Researcher: The target is a winged helix DNA-binding domain-containing protein from Actinomycetes.

Target sequence: MELDDVVHQRVRLGILAVLHAAEAAEFSYLKQLLELTDGNLKRHLDVLVEAGYVTSERTGTGRRRTTITITEPGRAAFRREIESLRRLAEQPLPPTNVER

Starting minibinder: SPTQEAIRDFRRLVKRRGARTVAEVRQAMRDFVAEYRRRSTLSPAAIRKVVEGLGSFYWYLVSKVLSQ

Computed backbone of the complex, before any changes:
């Protein structure tokens, strides 16, 4: 059984989790939310882009205007990692549906 | 976006409580979602999308706790 080392890494898992939720986010949002340096975030994003899990597009001047978008392969990879994580945790996911 | 705002606010709640165990993060998630549903003025569909997004980020936080 082979683990997906690209997604298993904590920082990259965090990036995919946010993007899975929001589809896209700016570089600065990810940096602040995940408490990363510019270089650390860029290195991990480069890995995700190379794997085909996200795309990166400059929407203005400078890196601060860069939008990161999750791809369908990225969504699939994230879902696989979450399945593995659920097996390790003692509790099921918290309820995300609340009865009316 | 509402989802990005909610994720940021949830992260802040987890930090404020000093949650260090899966059970503590789970409780923070339950509390946050309940309050979010109570206060939100968004449509039910929009709220569901935000809550589903929070679920994704919740698992990231769980992974962080498990690796400590």
């Amino acid at each position: 059984m082979e683990l997906d080392d690209v997604v298993h890494q904590r920082v990259r898992l965090g990036i995919l989790a946010v993007l899975h939720a929001a589809e896209a986010a700016e570089f600065s949002y990810l940096k602040q939310l995940l408490e990363l340096t510019d270089g650390n975030l860029k290195r991990h994003l480069d890995v995700l882009v190379e794997a085909g899990y996200v795309t990166s597009e400059r929407t203005g001047t400078g890196r601060r205007r860069t939008t990161i978008t999750i791809t369908e392969p990225g969504r699939a990879a994230f879902r696989r990692e979450i399945e593995s994580l659920r097996r390790l945790a003692e509790q099921p996911l918290p309820p995300t549906n609340v009865e009316r | 976006s509402p989802t990005q705002e909610a994720i940021r606010d949830f992260r802040r709640l987890v930090k404020r409580r000093g949650a260090r165990t899966v059970a503590e993060v789970r409780q923070a998630m339950r509390d946050f979602v309940a309050e979010y549903r109570r206060r939100s003025t968004l449509s039910p569909a929009a709220i569901r999308k935000v809550v589903e997004g929070l679920g994704s980020f919740y698992w990231y936080l769980v992974s962080k706790v498990l690796s400590q």

Modeller: All structures and binding effects here are computational predictions, with no experimental measurements behind them.

Researcher: The first candidate puts T3L and Q4M into the binder's first helix. What happens?

Modeller: Predicted affinity decreases, so the starting design remains the incumbent. Leu3 rests against target Ala21 and Ala22, as threonine does. Met4 keeps the packing and backbone hydrogen bond with target Tyr29 and adds contact with Ala22 and Ala25, but loses glutamine's hydrogen bond to the Ala24 backbone. That loss may contribute, though the mutations' effects cannot be separated.

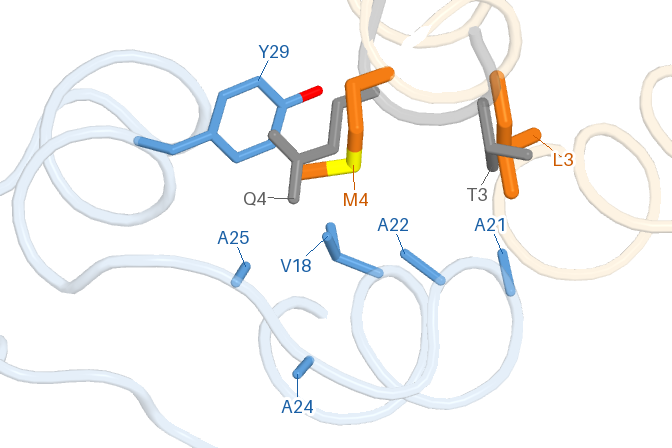
T3L and Q4M near target Ala21, Ala22, Ala24, Ala25 and Tyr29, with old side chains gray, new ones orange and target residues blue. Throughout, dashed lines are the polar contacts of just the one model drawn; the discussion ignores those that don't recur across predictions.

Researcher: What about S56D, in the third helix?

Modeller: It is computed to be favorable, and this candidate becomes the incumbent. Like serine, Asp56 hydrogen-bonds to target His20 and touches Phe78, but it also packs against the histidine. The larger carboxylate, a good hydrogen-bond acceptor, plausibly makes a better partner for that ring.

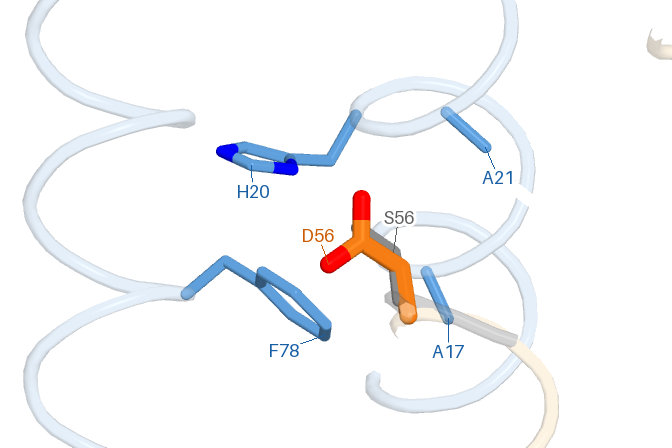
S56D with target Ala17, His20, Ala21 and Phe78.

Researcher: And R26P with R30I, in the second helix?

Modeller: The calculation strongly disfavors the pair. Neither arginine has a steady contact with the target, yet the candidate cannot be placed reliably. Proline lacks the backbone NH that a helix uses for hydrogen bonding, so damage to the binder's fold is a reasonable guess, although Ile30 may share the blame.

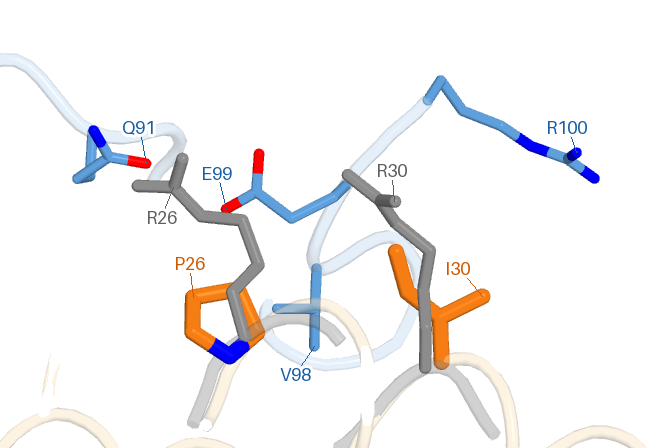
R26P and R30I laid onto the earlier design's pose, near target Gln91, Val98, Glu99 and Arg100.

Researcher: How does Y60A fare, in the third helix?

Modeller: Predicted affinity decreases sharply. In the incumbent, Tyr60 lies against target Leu13, Gly14 and Leu34, and with alanine no dependable binding arrangement emerges. Glycine leaves room on a helix surface for a broad ring, and a methyl group probably leaves that space unfilled.

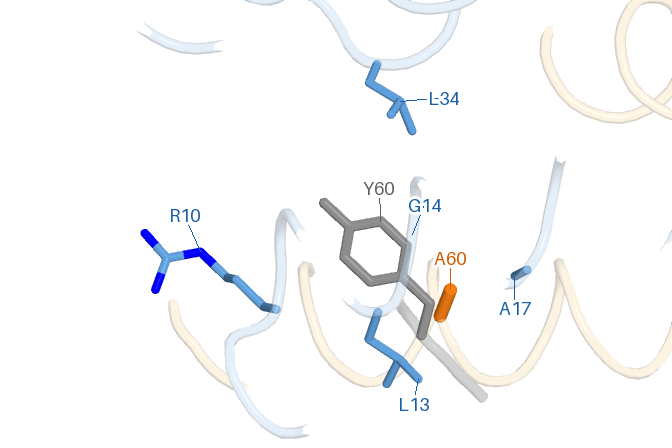
Y60A with target Leu13, Gly14, Ala17 and Leu34.

Researcher: And Y60M at the same position?

Modeller: That is also computed to be highly unfavorable, so Tyr60 stays. Again the binder's placement is uncertain. Methionine is sizeable and hydrophobic, which suggests that those properties alone are insufficient: the patch around target Gly14 seems to need something of tyrosine's flat, rigid shape.

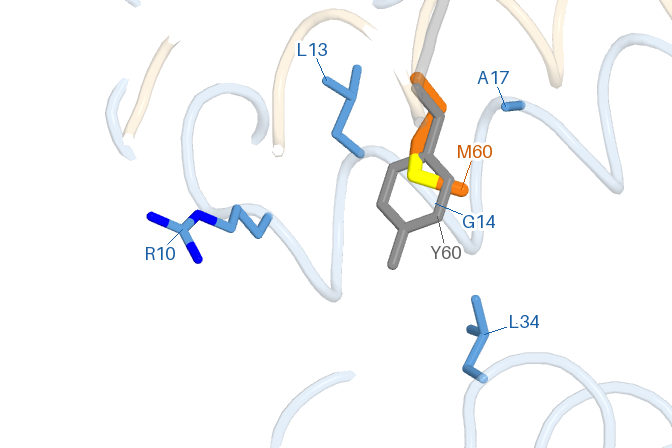
Y60M with target Leu13, Gly14, Ala17 and Leu34.

Researcher: What comes of R8M in the first helix with Y58L in the third?

Modeller: The pair is disfavored by the calculation. Arg8 only grazes target Tyr29 and Leu33, whereas Met8 packs against both and Gln32. Leu58 reaches target Pro94, where Tyr58 has no lasting contact. These added contacts do not explain the result, and they show that more packing need not mean a better design.

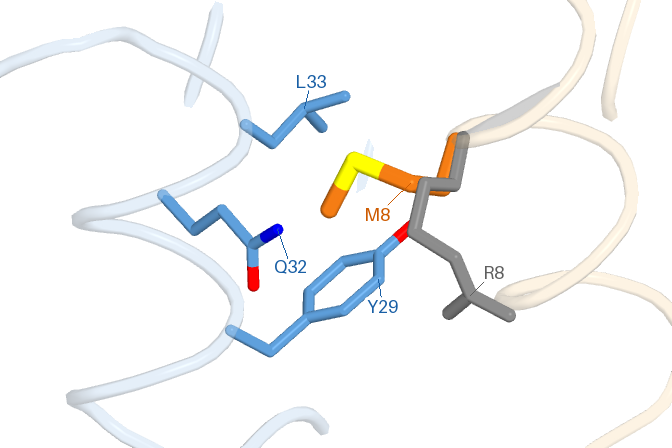
R8M beside target Tyr29, Gln32 and Leu33.

Researcher: What does R26Y do alone?

Modeller: Predicted affinity decreases, and the incumbent stands. Unlike arginine, Tyr26 settles against target Pro92 and Pro95. Binder Val22 also gains contact with target Gln91, and binder Met29 and Arg30 with Pro95. Aromatic rings often pair well with proline, but these partners lie in the target's C-terminal tail, and holding a possibly flexible segment still may cost more than it returns.

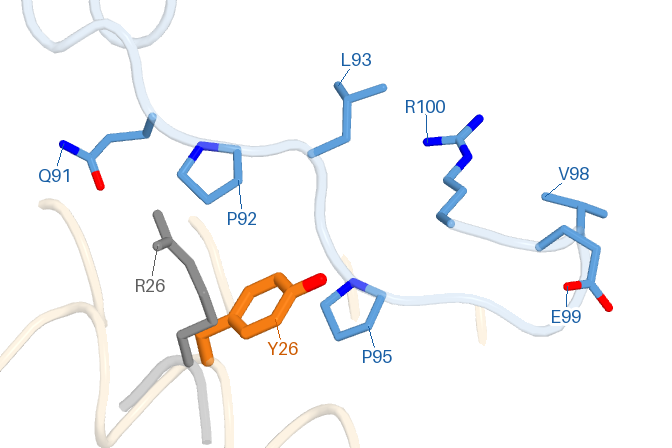
R26Y near target Gln91, Pro92, Leu93 and Pro95.

Researcher: How about T3I with K64E, near opposite ends of the binder's sequence?

Modeller: Predicted affinity increases, and both mutations join Asp56 in the incumbent. Ile3 keeps threonine's contacts with target Ala21 and Ala22, offering their methyl groups a fully nonpolar neighbor. Lys64 lies against target Arg10, a like charge, while Glu64 forms a salt bridge with it. Binder Tyr58 also picks up target Pro94. Both mutations make chemical sense, but neither can be credited alone.

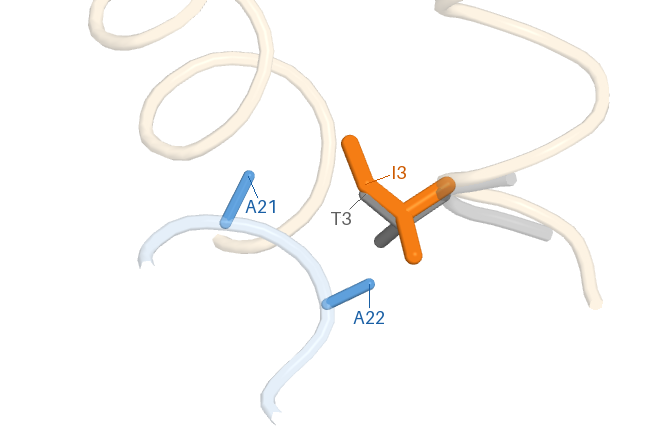
T3I beside target Ala21 and Ala22.

Researcher: What is the effect of Q27Y, in the second helix?

Modeller: It is computed to be unfavorable. Neither glutamine nor tyrosine holds a contact with the target here, but binder Val51 loses its packing with target Thr96, and binder Tyr58 with Pro94. The effect may be indirect, through how the tail lies against the binder.

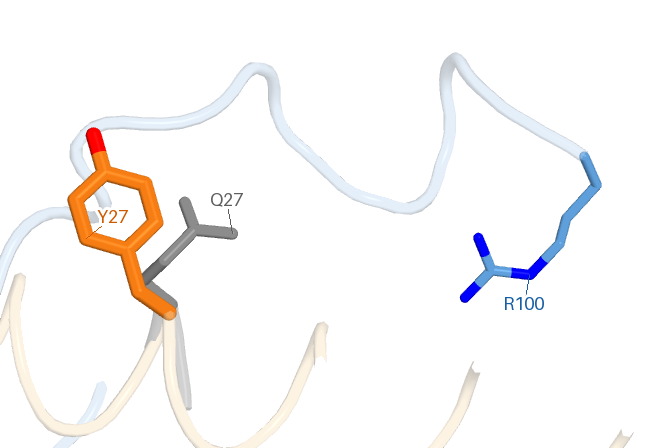
Q27Y with target Arg100.

Researcher: And Q27R together with M29L?

Modeller: Predicted affinity is essentially unchanged, so the incumbent is kept. Position 27 still has no steady partner. Leu29 packs against target Pro94 and Pro95, where methionine only brushes Pro94, but the closer fit to the tail brings no evident net benefit.

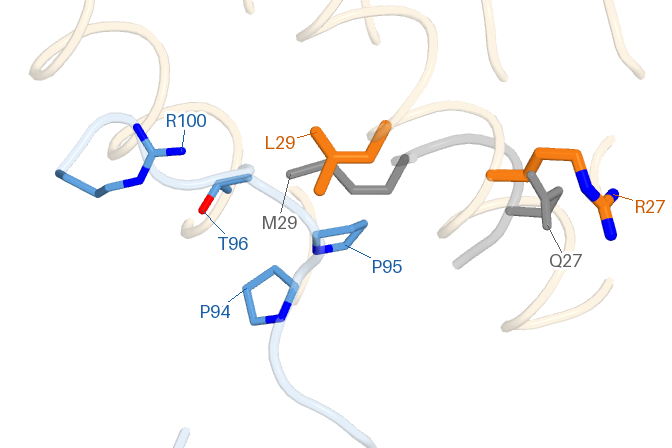
Q27R and M29L near target Pro94, Pro95, Thr96 and Arg100.

Researcher: What happens with Q4V plus G53W, in the first and third helices?

Modeller: This candidate is heavily disfavored by the calculation. In the incumbent, Gln4 hydrogen-bonds with target Ala24 and Tyr29, and Gly53 just reaches target Ala21. The candidate has no trustworthy bound position, so its contacts cannot be read. Tryptophan may be too bulky for glycine's place, and branched valine may suit the first helix poorly. Either could be responsible.

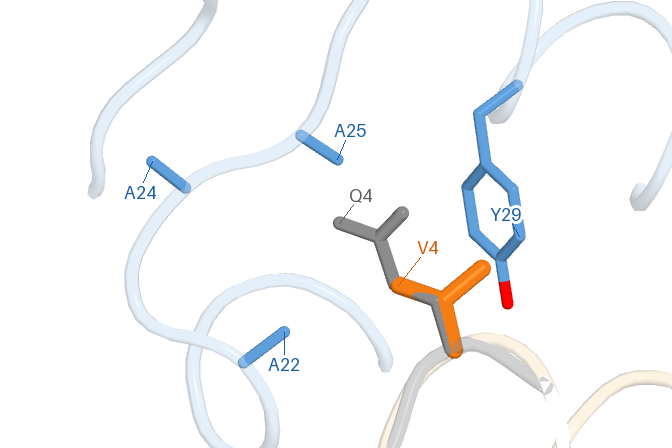
Q4V laid onto the earlier design's pose, with target Ala22, Ala24, Ala25 and Tyr29.

Researcher: What about V22T and R38L, both in the second helix?

Modeller: They are computed to be about neutral and are not carried forward. Thr22 sits against target Gln91, which valine only skims, while position 38 has no consistent contact as either arginine or leucine. Both sites appear peripheral.

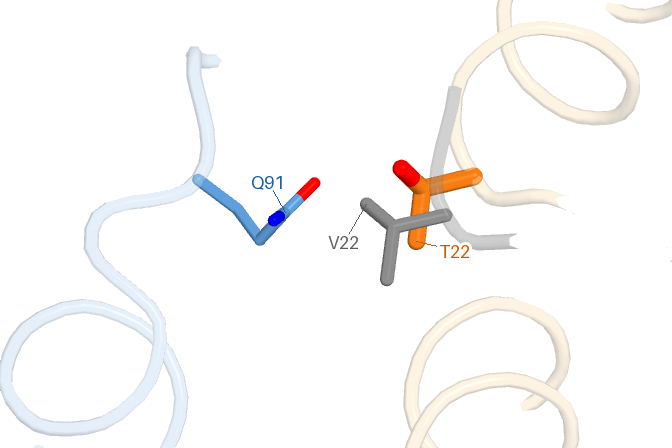
V22T beside target Gln91.

Researcher: How does Q4K do alongside R37E, in the first and second helices?

Modeller: Predicted affinity decreases. Lys4 preserves glutamine's hydrogen bonds and Tyr29 packing, and adds target Ala22 and Ala25. Glu37, however, gives up arginine's hydrogen bond to the target Thr96 backbone and its contact with Val98. Elsewhere, binder Val51 loses target Thr96 and binder Trp59 gains target Ala89. The losses point toward R37E, but that is an inference from a paired change.

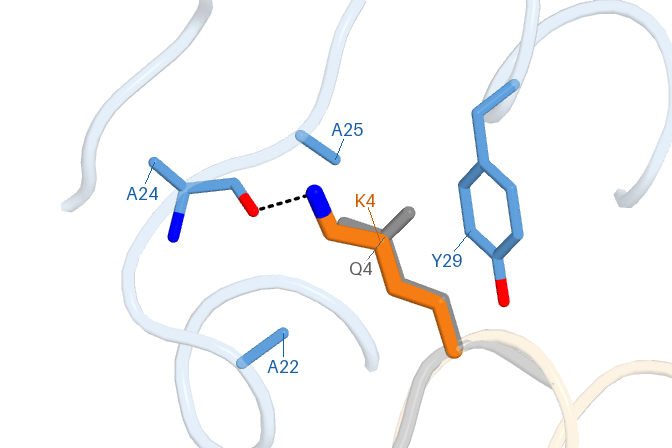
Q4K with target Ala22, Ala24, Ala25 and Tyr29.

Researcher: And the second-helix neighbors R30K and D31H?

Modeller: They are computed to be strongly unfavorable. Arg30 sits near the like-charged target Arg100, while Lys30 has no stable contact, and neither does Asp31 or his replacement at that position, histidine. The contacts do not account for so large a drop.

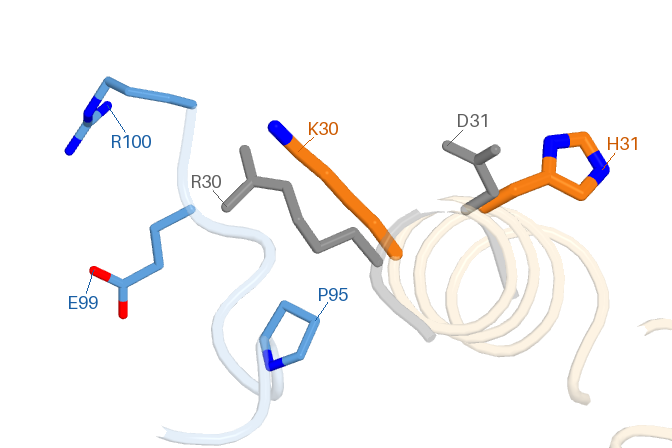
R30K and D31H near target Pro95, Glu99 and Arg100.

Researcher: What follows from R26H with W59L?

Modeller: The calculation disfavors them, and the incumbent holds. Trp59, in the third helix, spans target Ile82, Leu85, Arg86 and Leu93, and the smaller leucine no longer reaches Leu85. His26 trades arginine's faint touch on target Gln91 for packing with Pro94, and binder Tyr60 gains target Ala17. Reduced coverage of the hydrophobic patch is a plausible cause, though His26 may also matter.

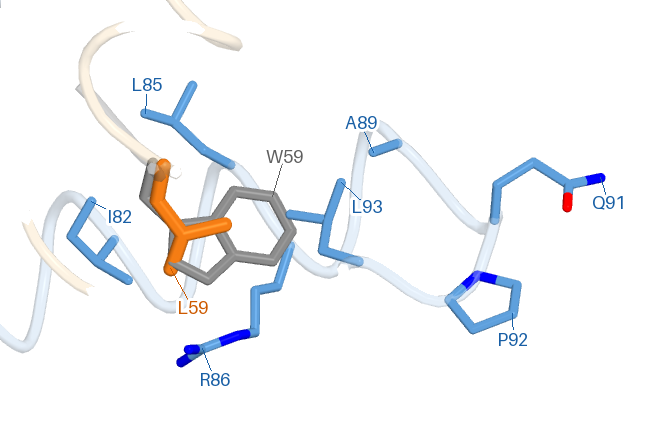
W59L with target Ile82, Leu85, Arg86 and Leu93.

Researcher: What about Q4L with S63A, in the first and third helices?

Modeller: The pair is favored by the calculation and enters the incumbent. Leu4 gives up the hydrogen bond to target Ala24, keeps the packing and backbone hydrogen bond with Tyr29, and adds Ala22 and Ala25. Ala63 touches target Leu85 as serine does, but is less polar and suits a helix better. Binder Glu64 loses its salt bridge to target Arg10. Met4 makes the same contacts as Leu4 in a disfavored candidate, so the difference may lie in leucine's shape or in the accompanying mutations.

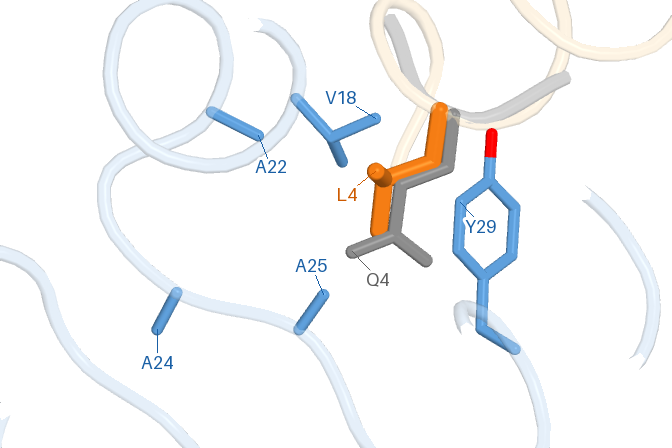
Q4L with target Ala22, Ala24, Ala25 and Tyr29.

Researcher: Which design comes out best overall?

Modeller: The one carrying T3I, Q4L, S56D, S63A and K64E, which the calculation strongly favors over the start, with a confidently predicted interface.

Final sequence: SPILEAIRDFRRLVKRRGARTVAEVRQAMRDFVAEYRRRSTLSPAAIRKVVEGLGDFYWYLVAEVLSQ

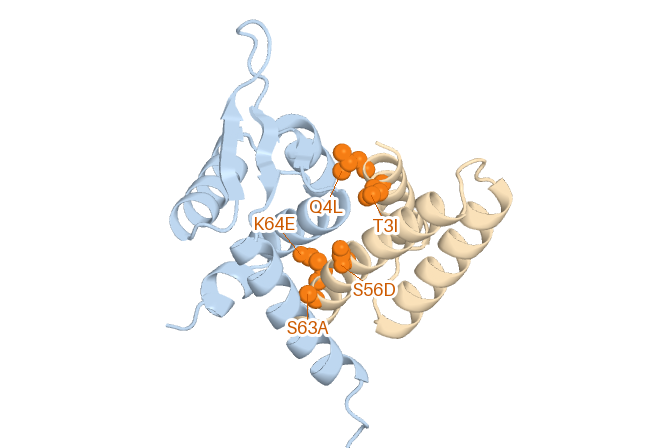
The whole final complex, with the target pale blue, the binder pale orange and side chains that differ from the start as orange spheres.

Researcher: So what does this target want from a binder?

Modeller: The predictions favor an interface carried by the first and third helices. The clearest requirement is Tyr60 over target Leu13, Gly14 and Leu34, where neither alanine nor methionine substitutes. The only isolated gain is aspartate at 56, facing target His20. Paired mutations support a large aromatic at 59 against target Ile82, Leu85 and Arg86, a small nonpolar residue at 63, and aliphatic side chains at 3 and 4, specifically isoleucine and leucine, against target Ala21, Ala22, Ala25 and Tyr29. Glutamate at 64 appears to suit target Arg10, even without a persistent salt bridge.

Other modelled contacts are retained but untested: binder Ile7, Arg11 and Phe57 gather around target Leu33, binder Lys15 pairs with target Glu35, and binder Ser67 hydrogen-bonds to target Arg10.

The predictions argue against shrinking Tyr60 and, less directly, against shrinking Trp59, adding bulk at 53, putting proline in the second helix or reversing the charge of Arg37. Extra packing against the target's tail brings no predicted gain in itself, and second-helix positions can be costly to change even when they have no steady contact with the target.